Engineer: The target is an Activator of Hsp90 ATPase-like protein from Solirubrobacter: MPVVNRDVVLPCDRERAWELITEPAELEEWFGEAVEFEAAEDAPLRVRDGDQTREGVVEEVTEGERIVFRWGDSRVEWRLEDAVSGTRFLVTEHRYARDTVTWGPKLLALSAASALCLA

The starting design is a 67-residue minibinder: MSELEELKRRALEKAREEDPDYAKLLDENEVDFEFESFPSPVDGGIALLAYIKAGGKERTVILILPP

Structure prediction before any mutation:
């Protein structure tokens, strides 16, 4: 089962980073379109990612720190860690299928969104 | 120094700045790189994502390469 690990340091504090990864309006800037998402255990999620609509469920939440969800054939963990110049956002994805979600473009967009908020 | 080697040097420099604890792994282990490039979101240049692996830990660094 392939595992993908990616991270990026966001130039913002943990509270702002948490907003960026949990509020649907913020998620629509980097994660996907038509976002339905709530950072709560067992909450359903739905997002349009390019040509695909992906549906899933949030499995675990530790406020300000960690979210685990399933979508499609993948289990995804998002974490926040303190960093010297901001907040590190980490993605770990365990997938069962051959489809590849490309986190690079999403992390690049997230980085840009976090910089605008600090301007 | 080749262009690729310069990009690796810049990626390592930024990784050390962003994570001083990871700098020890960079010093003590073999270092692997992968790169992806995308249009820069801030100018007309290129955003280069460097995926670094050392000591079993991975880090991503973004380099903005102006036009």
């Amino acid at each position: 089962m392939p595992v993908v690990n990616r991270d990026v340091v966001l130039p913002c504090d943990r509270e702002r980073a948490w907003e960026l990864i949990t509020e649907p309006a913020e998620l629509e800037e980097w994660f996907g379109e038509a976002v339905e998402f709530e950072a709560a255990e067992d909450a359903p999620l739905r997002v349009r990612d390019g040509d695909q609509t992906r549906e899933g469920v949030v499995e675990e939440v530790t406020e300000g720190e960690r979210i685990v969800f399933r979508w499609g054939d993948s289990r995804v963990e998002w974490r926040l860690e303190d960093a010297v110049s901001g907040t590190r956002f980490l993605v770990t994805e365990h997938r069962y299928a051959r489809d590849t979600v490309t986190w690079g473009p999403k992390l690049l967009a997230l980085s840009a969104a976090s910089a605008l908020c600090l301007a | 120094m080749s262009e690729l080697e310069e990009l690796k040097r810049r990626a390592l420099e930024k990784a050390r700045e962003e994570d001083p604890d990871y700098a020890k792994l960079l010093d003590e282990n073999e270092v692997d790189f992968e790169f992806e490039s995308f249009p820069s979101p801030v100018d007309g240049g290129i955003a280069l994502l460097a995926y670094i692996k050392a000591g079993g830990k991975e880090r991503t660094v973004i380099l903005i390469l102006p036009p």

Where do they meet?

Analyst: The site spans target strand residues N5 to V9, R88 and L90, a helical stretch from G104 to A112, and loop residues V84, S85 and T102. The binder's third strand hydrogen-bonds to target D7, while its sheet lies against the target helix. Every structure here, and every conclusion about binding, is computed rather than measured.

Engineer: With that design as the template, what does F38M/P41K/T60H do?

Analyst: It is predicted to impair binding severely. In the template, F38 and P41 rest on target L108 and its helical neighbours, and T60 hydrogen-bonds to target D7. The mutant has no reliable placement, so no single change can be blamed.

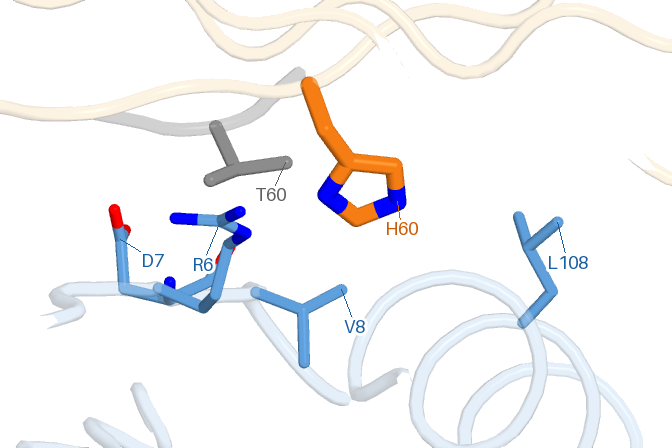
T60H near target R6, D7, V8 and L108, with the old side chain gray, the new one orange and target residues blue. Only one of the repeated predictions is pictured each time, with dashes for its possible hydrogen bonds; some don't hold up in repeat predictions, and the text doesn't count them.

Engineer: What about E17T/E36D/I62T?

Analyst: Predicted affinity falls. Binder E17 and E36 only graze the target, whereas I62, on the third strand, sits against target V8 and L108. Polar threonine may suit that greasy patch poorly, though the mutant's position is uncertain.

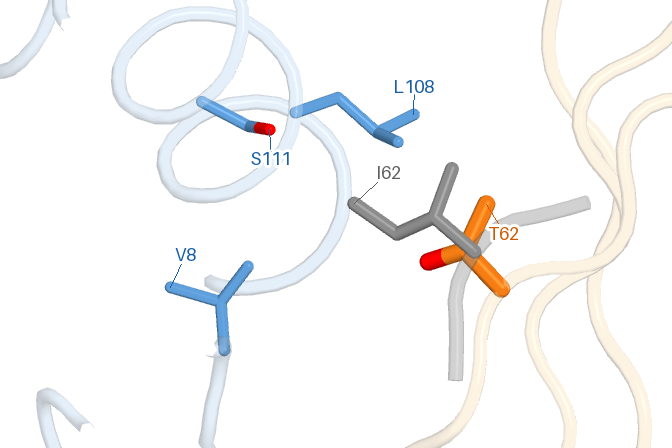
I62T beside target V8, L108 and S111.

Engineer: And E18Y/L49I/I62V?

Analyst: The predicted effect is strongly negative. Binder E18 touches target V9, L49 covers target G104, and I62 reaches target V8 and L108. These spots are all reshaped together, and no dependable complex emerges to show which matters.

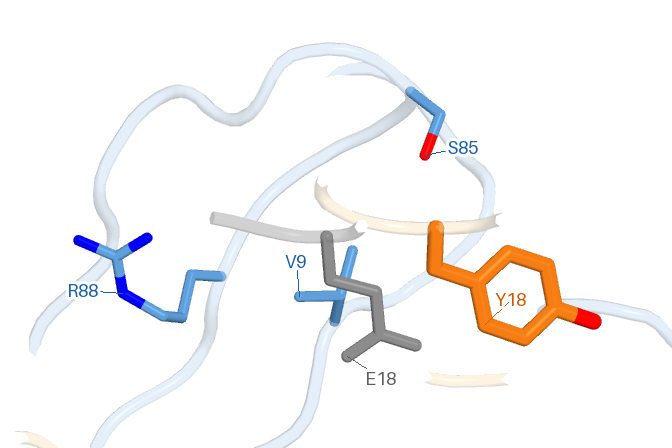
E18Y beside target V9, S85 and R88.

Engineer: What does E18L do?

Analyst: It is predicted to improve binding, and this mutant becomes the template. On the binder's first helix, leucine keeps the contact with target V9 and adds a backbone hydrogen bond to target R88, although binder D19 loses its packing against that arginine. A nonpolar side chain plausibly suits the valine better than glutamate does.

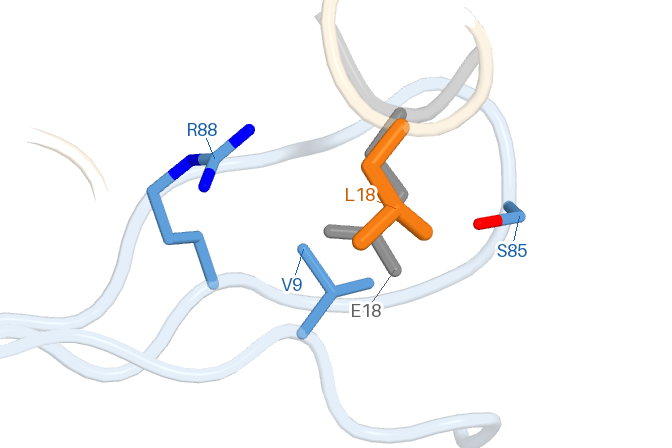
E18L beside target V9, S85 and R88.

Engineer: How does D19E/R59Y fare?

Analyst: Predicted affinity falls sharply. Binder D19 forms a salt bridge with target R88, and binder R59 lies against the same arginine despite their like charges. Removing that repulsion might seem useful, but this pair of changes yields no credible binding mode.

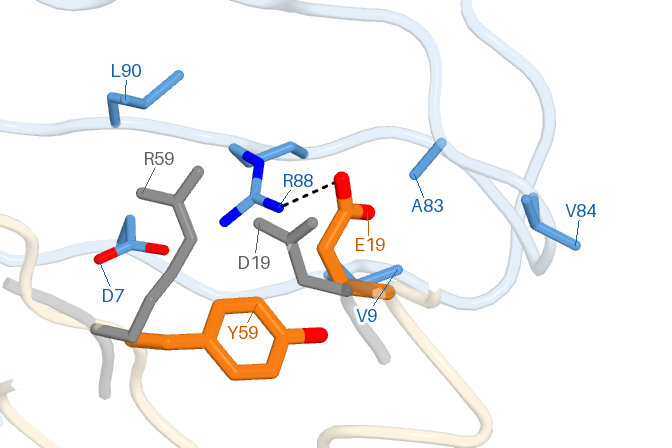
R59Y and D19E among target D7, V9, A83, V84, R88 and L90.

Engineer: And E36R/P39D/I62L?

Analyst: It is predicted to be very harmful. Binder E36 and P39 skim the target, while I62 leans on target L108. Altered charges on the first strand or leucine's different branching could be responsible, but the mutant's contacts are unresolved.

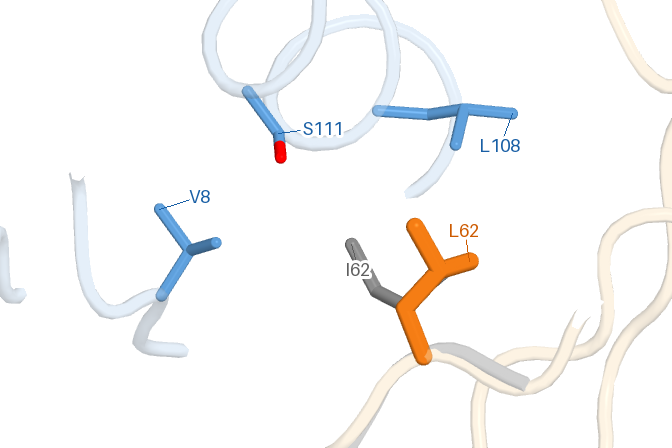
I62L laid onto the template's pose, near target V8, L108 and S111.

Engineer: What happens with L49I/I62T?

Analyst: It is predicted to diminish binding greatly. Both binder positions face the target helix, L49 at G104 and I62 at L108. Poorer nonpolar packing is a reasonable inference, although the mutant cannot be placed with confidence.

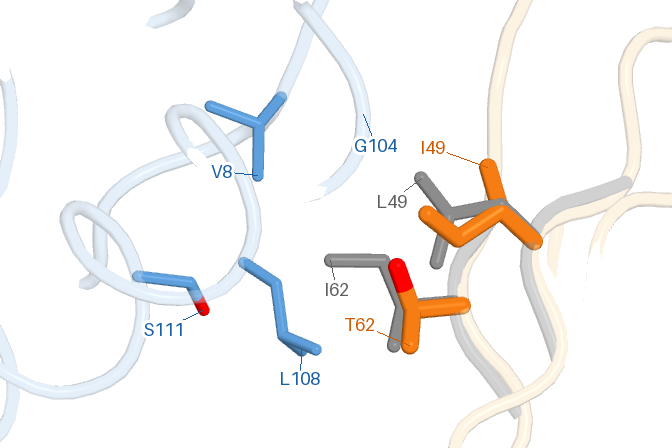
L49I and I62T laid onto the template's pose, near target V8, G104, L108 and S111.

Engineer: What about F38W/I62F?

Analyst: Predicted affinity rises, and both changes enter the template. Where I62 reaches only target L108, F62 also meets V8, L107 and S111. On the first strand, W38 keeps target P105 and L108 but gives up G104. Binder D19, P41 and L49 gain packing on target R88, A112 and P105, respectively. Phenylalanine seems to fill the space between target strand and helix better, though its contribution cannot be separated from tryptophan's.

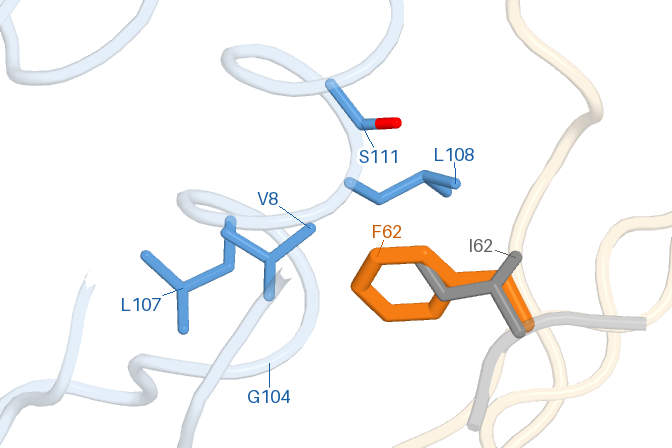
I62F among target V8, G104, L107, L108 and S111.

Engineer: And E17L/R59F?

Analyst: It is predicted to impair binding badly. Binder E17 merely brushes target V84, while R59 lies along target R88. Again a mutant with an aromatic residue at 59 lacks a trustworthy placement, hinting that the arginine matters, though it is not changed alone.

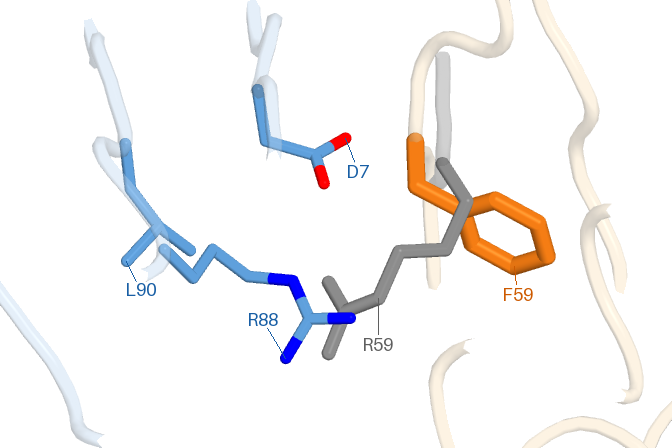
R59F laid onto the template's pose, near target D7, R88 and L90.

Engineer: How about E36L/Y51F?

Analyst: Predicted affinity falls steeply. In the template, E36 contacts target P105, and Y51, on the second strand, contacts target R6 and G104. Both changes remove polar groups that this region may need, but there is no firm structure to confirm it.

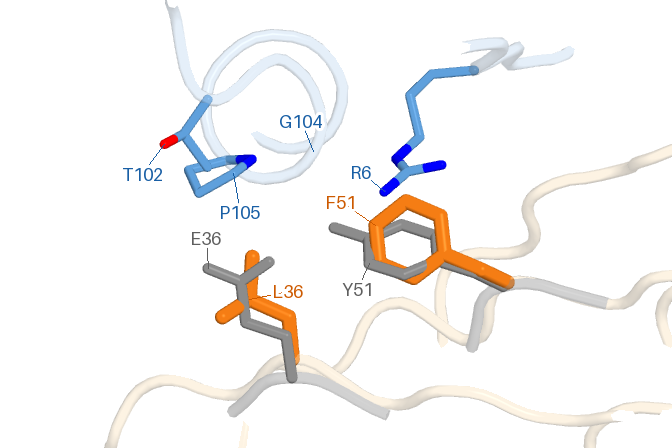
E36L and Y51F laid onto the template's pose, near target R6, T102, G104 and P105.

Engineer: What does P39K/F62I do?

Analyst: The predicted effect is large and negative. Isoleucine keeps target L108 but loses V8, L107 and S111, and K39 makes no lasting contact. Packing shifts elsewhere too, with binder L49 leaving target P105. This supports a role for the ring at 62, though losing the proline may also count.

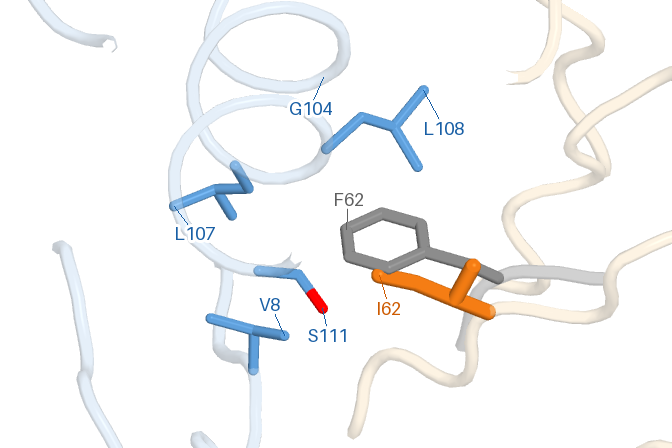
F62I among target V8, G104, L107, L108 and S111.

Engineer: And E36Q/L65F?

Analyst: It is predicted to boost binding, so the template takes both changes. Q36 stays against target P105 and hydrogen-bonds to the backbone of target V101, while binder E34 gains a salt bridge with target R98. Position 65 has no stable target contact before or after. Glutamine's amide can donate a hydrogen bond, unlike glutamate, which may explain the gain, but an indirect effect of F65 remains possible.

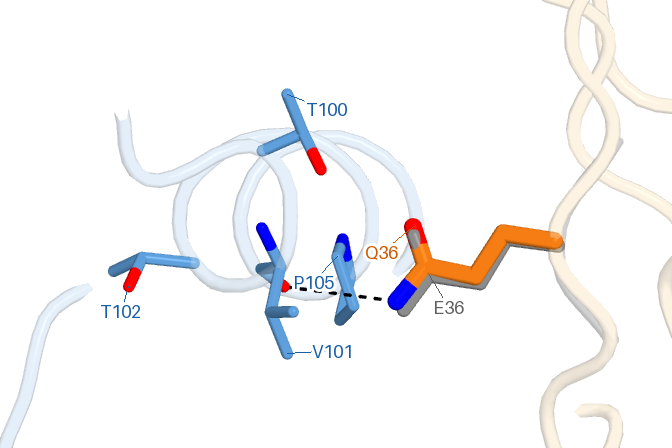
E36Q beside target T100, V101, T102 and P105.

Engineer: What about D32E/I64Y?

Analyst: It is predicted to be highly harmful. Binder D32 has no persistent partner on the target, and I64 only grazes target L108. With the mutant's placement uncertain, these contacts explain little.

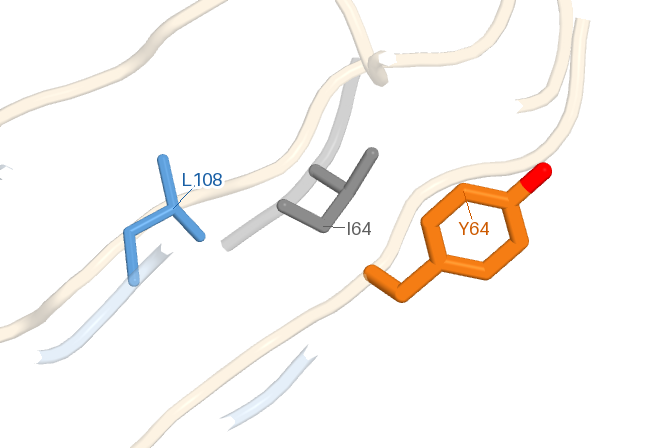
I64Y beside target L108.

Engineer: And I64Y alone?

Analyst: That is predicted to diminish binding greatly as well, so this third-strand change suffices without D32E. No reliable complex results. Tyrosine may be too bulky or polar for the space near target L108.

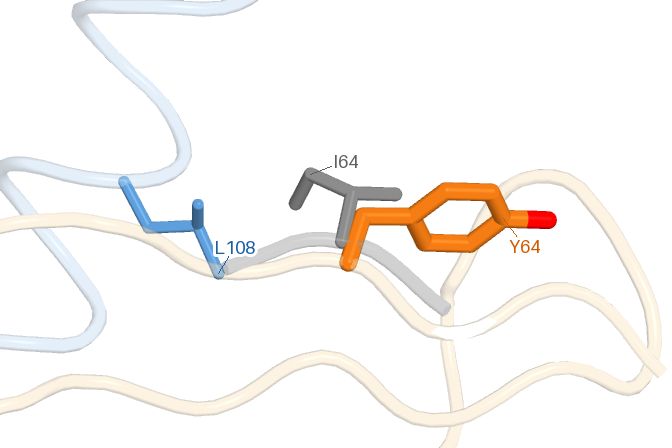
I64Y laid onto the template's pose, near target L108.

Engineer: How does D32E/V42I/E58D fare?

Analyst: The predicted effect is positive, and all three changes join the template. On the third strand, D58 keeps its packing on target N5 and trades a salt bridge with target R6 for a hydrogen bond to N5. Binder E32 has no steady partner, I42 still just brushes target A112, and binder E34 loses its salt bridge. The shorter acid may fit N5 better, but its effect is not isolated.

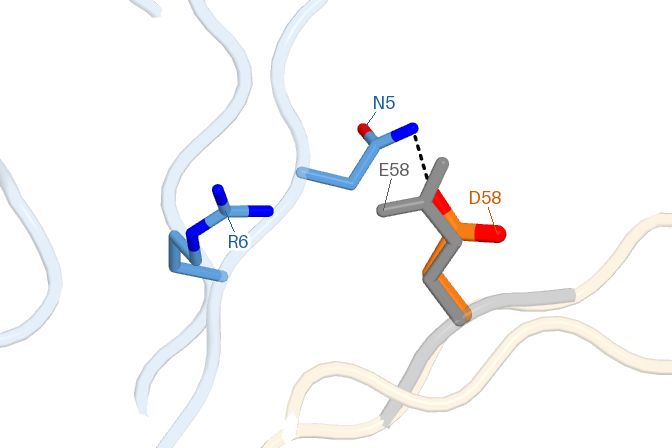
E58D beside target N5 and R6.

Engineer: What happens with D19E/I42L/L49H?

Analyst: Predicted affinity falls a long way. Yet E19 retains the salt bridge with target R88, L42 settles against target A112, and H49 still covers target G104 and P105. The losses lie elsewhere: binder L18's hydrogen bond to target R88, P20's contact with target V84 and Q36's with target P105. Perhaps the longer acid or more polar histidine nudges the interface out of alignment.

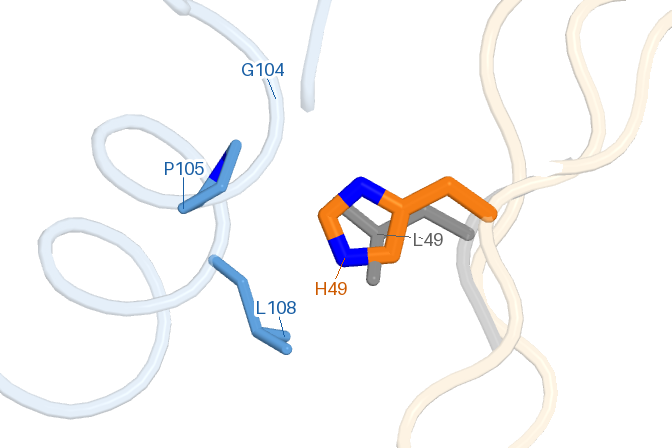
L49H beside target G104, P105 and L108.

Engineer: And L49V/D58Q?

Analyst: It is predicted to impair binding heavily. Valine may fall short of target G104 and P105, which L49 covers, and glutamine may disturb D58's hydrogen bond to target N5. Both ideas are tentative, since the mutant has no convincing placement.

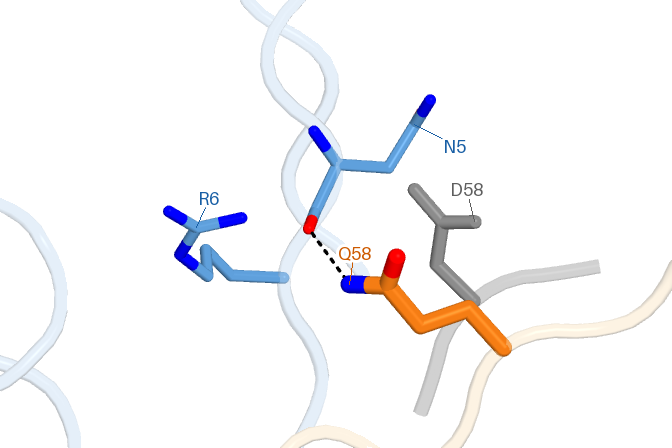
D58Q beside target N5 and R6.

Engineer: Where does that leave the template?

Analyst: The best design carries E18L/D32E/E36Q/F38W/V42I/E58D/I62F/L65F and is predicted to bind far better than the start: MSELEELKRRALEKARELDPDYAKLLDENEVEFEFQSWPSPIDGGIALLAYIKAGGKDRTVFLIFPP

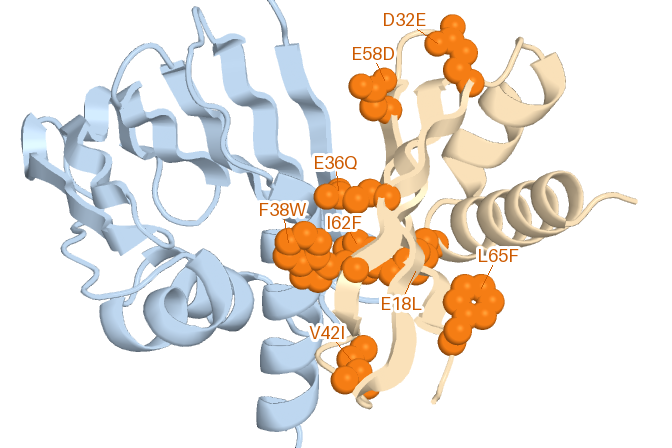
The whole final complex, with the target pale blue, the binder pale orange and side chains that differ from the start as orange spheres.

Engineer: What does this target want from a binder?

Analyst: The predictions favor a broad nonpolar face against the target helix: aromatic F62 reaching target V8, L107 and L108, W38 over target P105 and L108, and L49 over target G104 and P105, supported by binder P41 and A47. Glutamine is favored at binder 36, though only its packing on target P105 persists in the final complex.

Along the target strand, they favor polar partners: binder T60 hydrogen-bonded to D7, binder D58 to N5, and binder Y51 against R6. Around target R88, they favor binder L18, the D19 salt bridge and, despite its charge, R59.

They argue most directly against tyrosine at binder 64. On the weaker evidence of combined changes, they also disfavor smaller or polar side chains at 62, aromatics at 59, glutamate at 19, and replacing binder L49 or P39.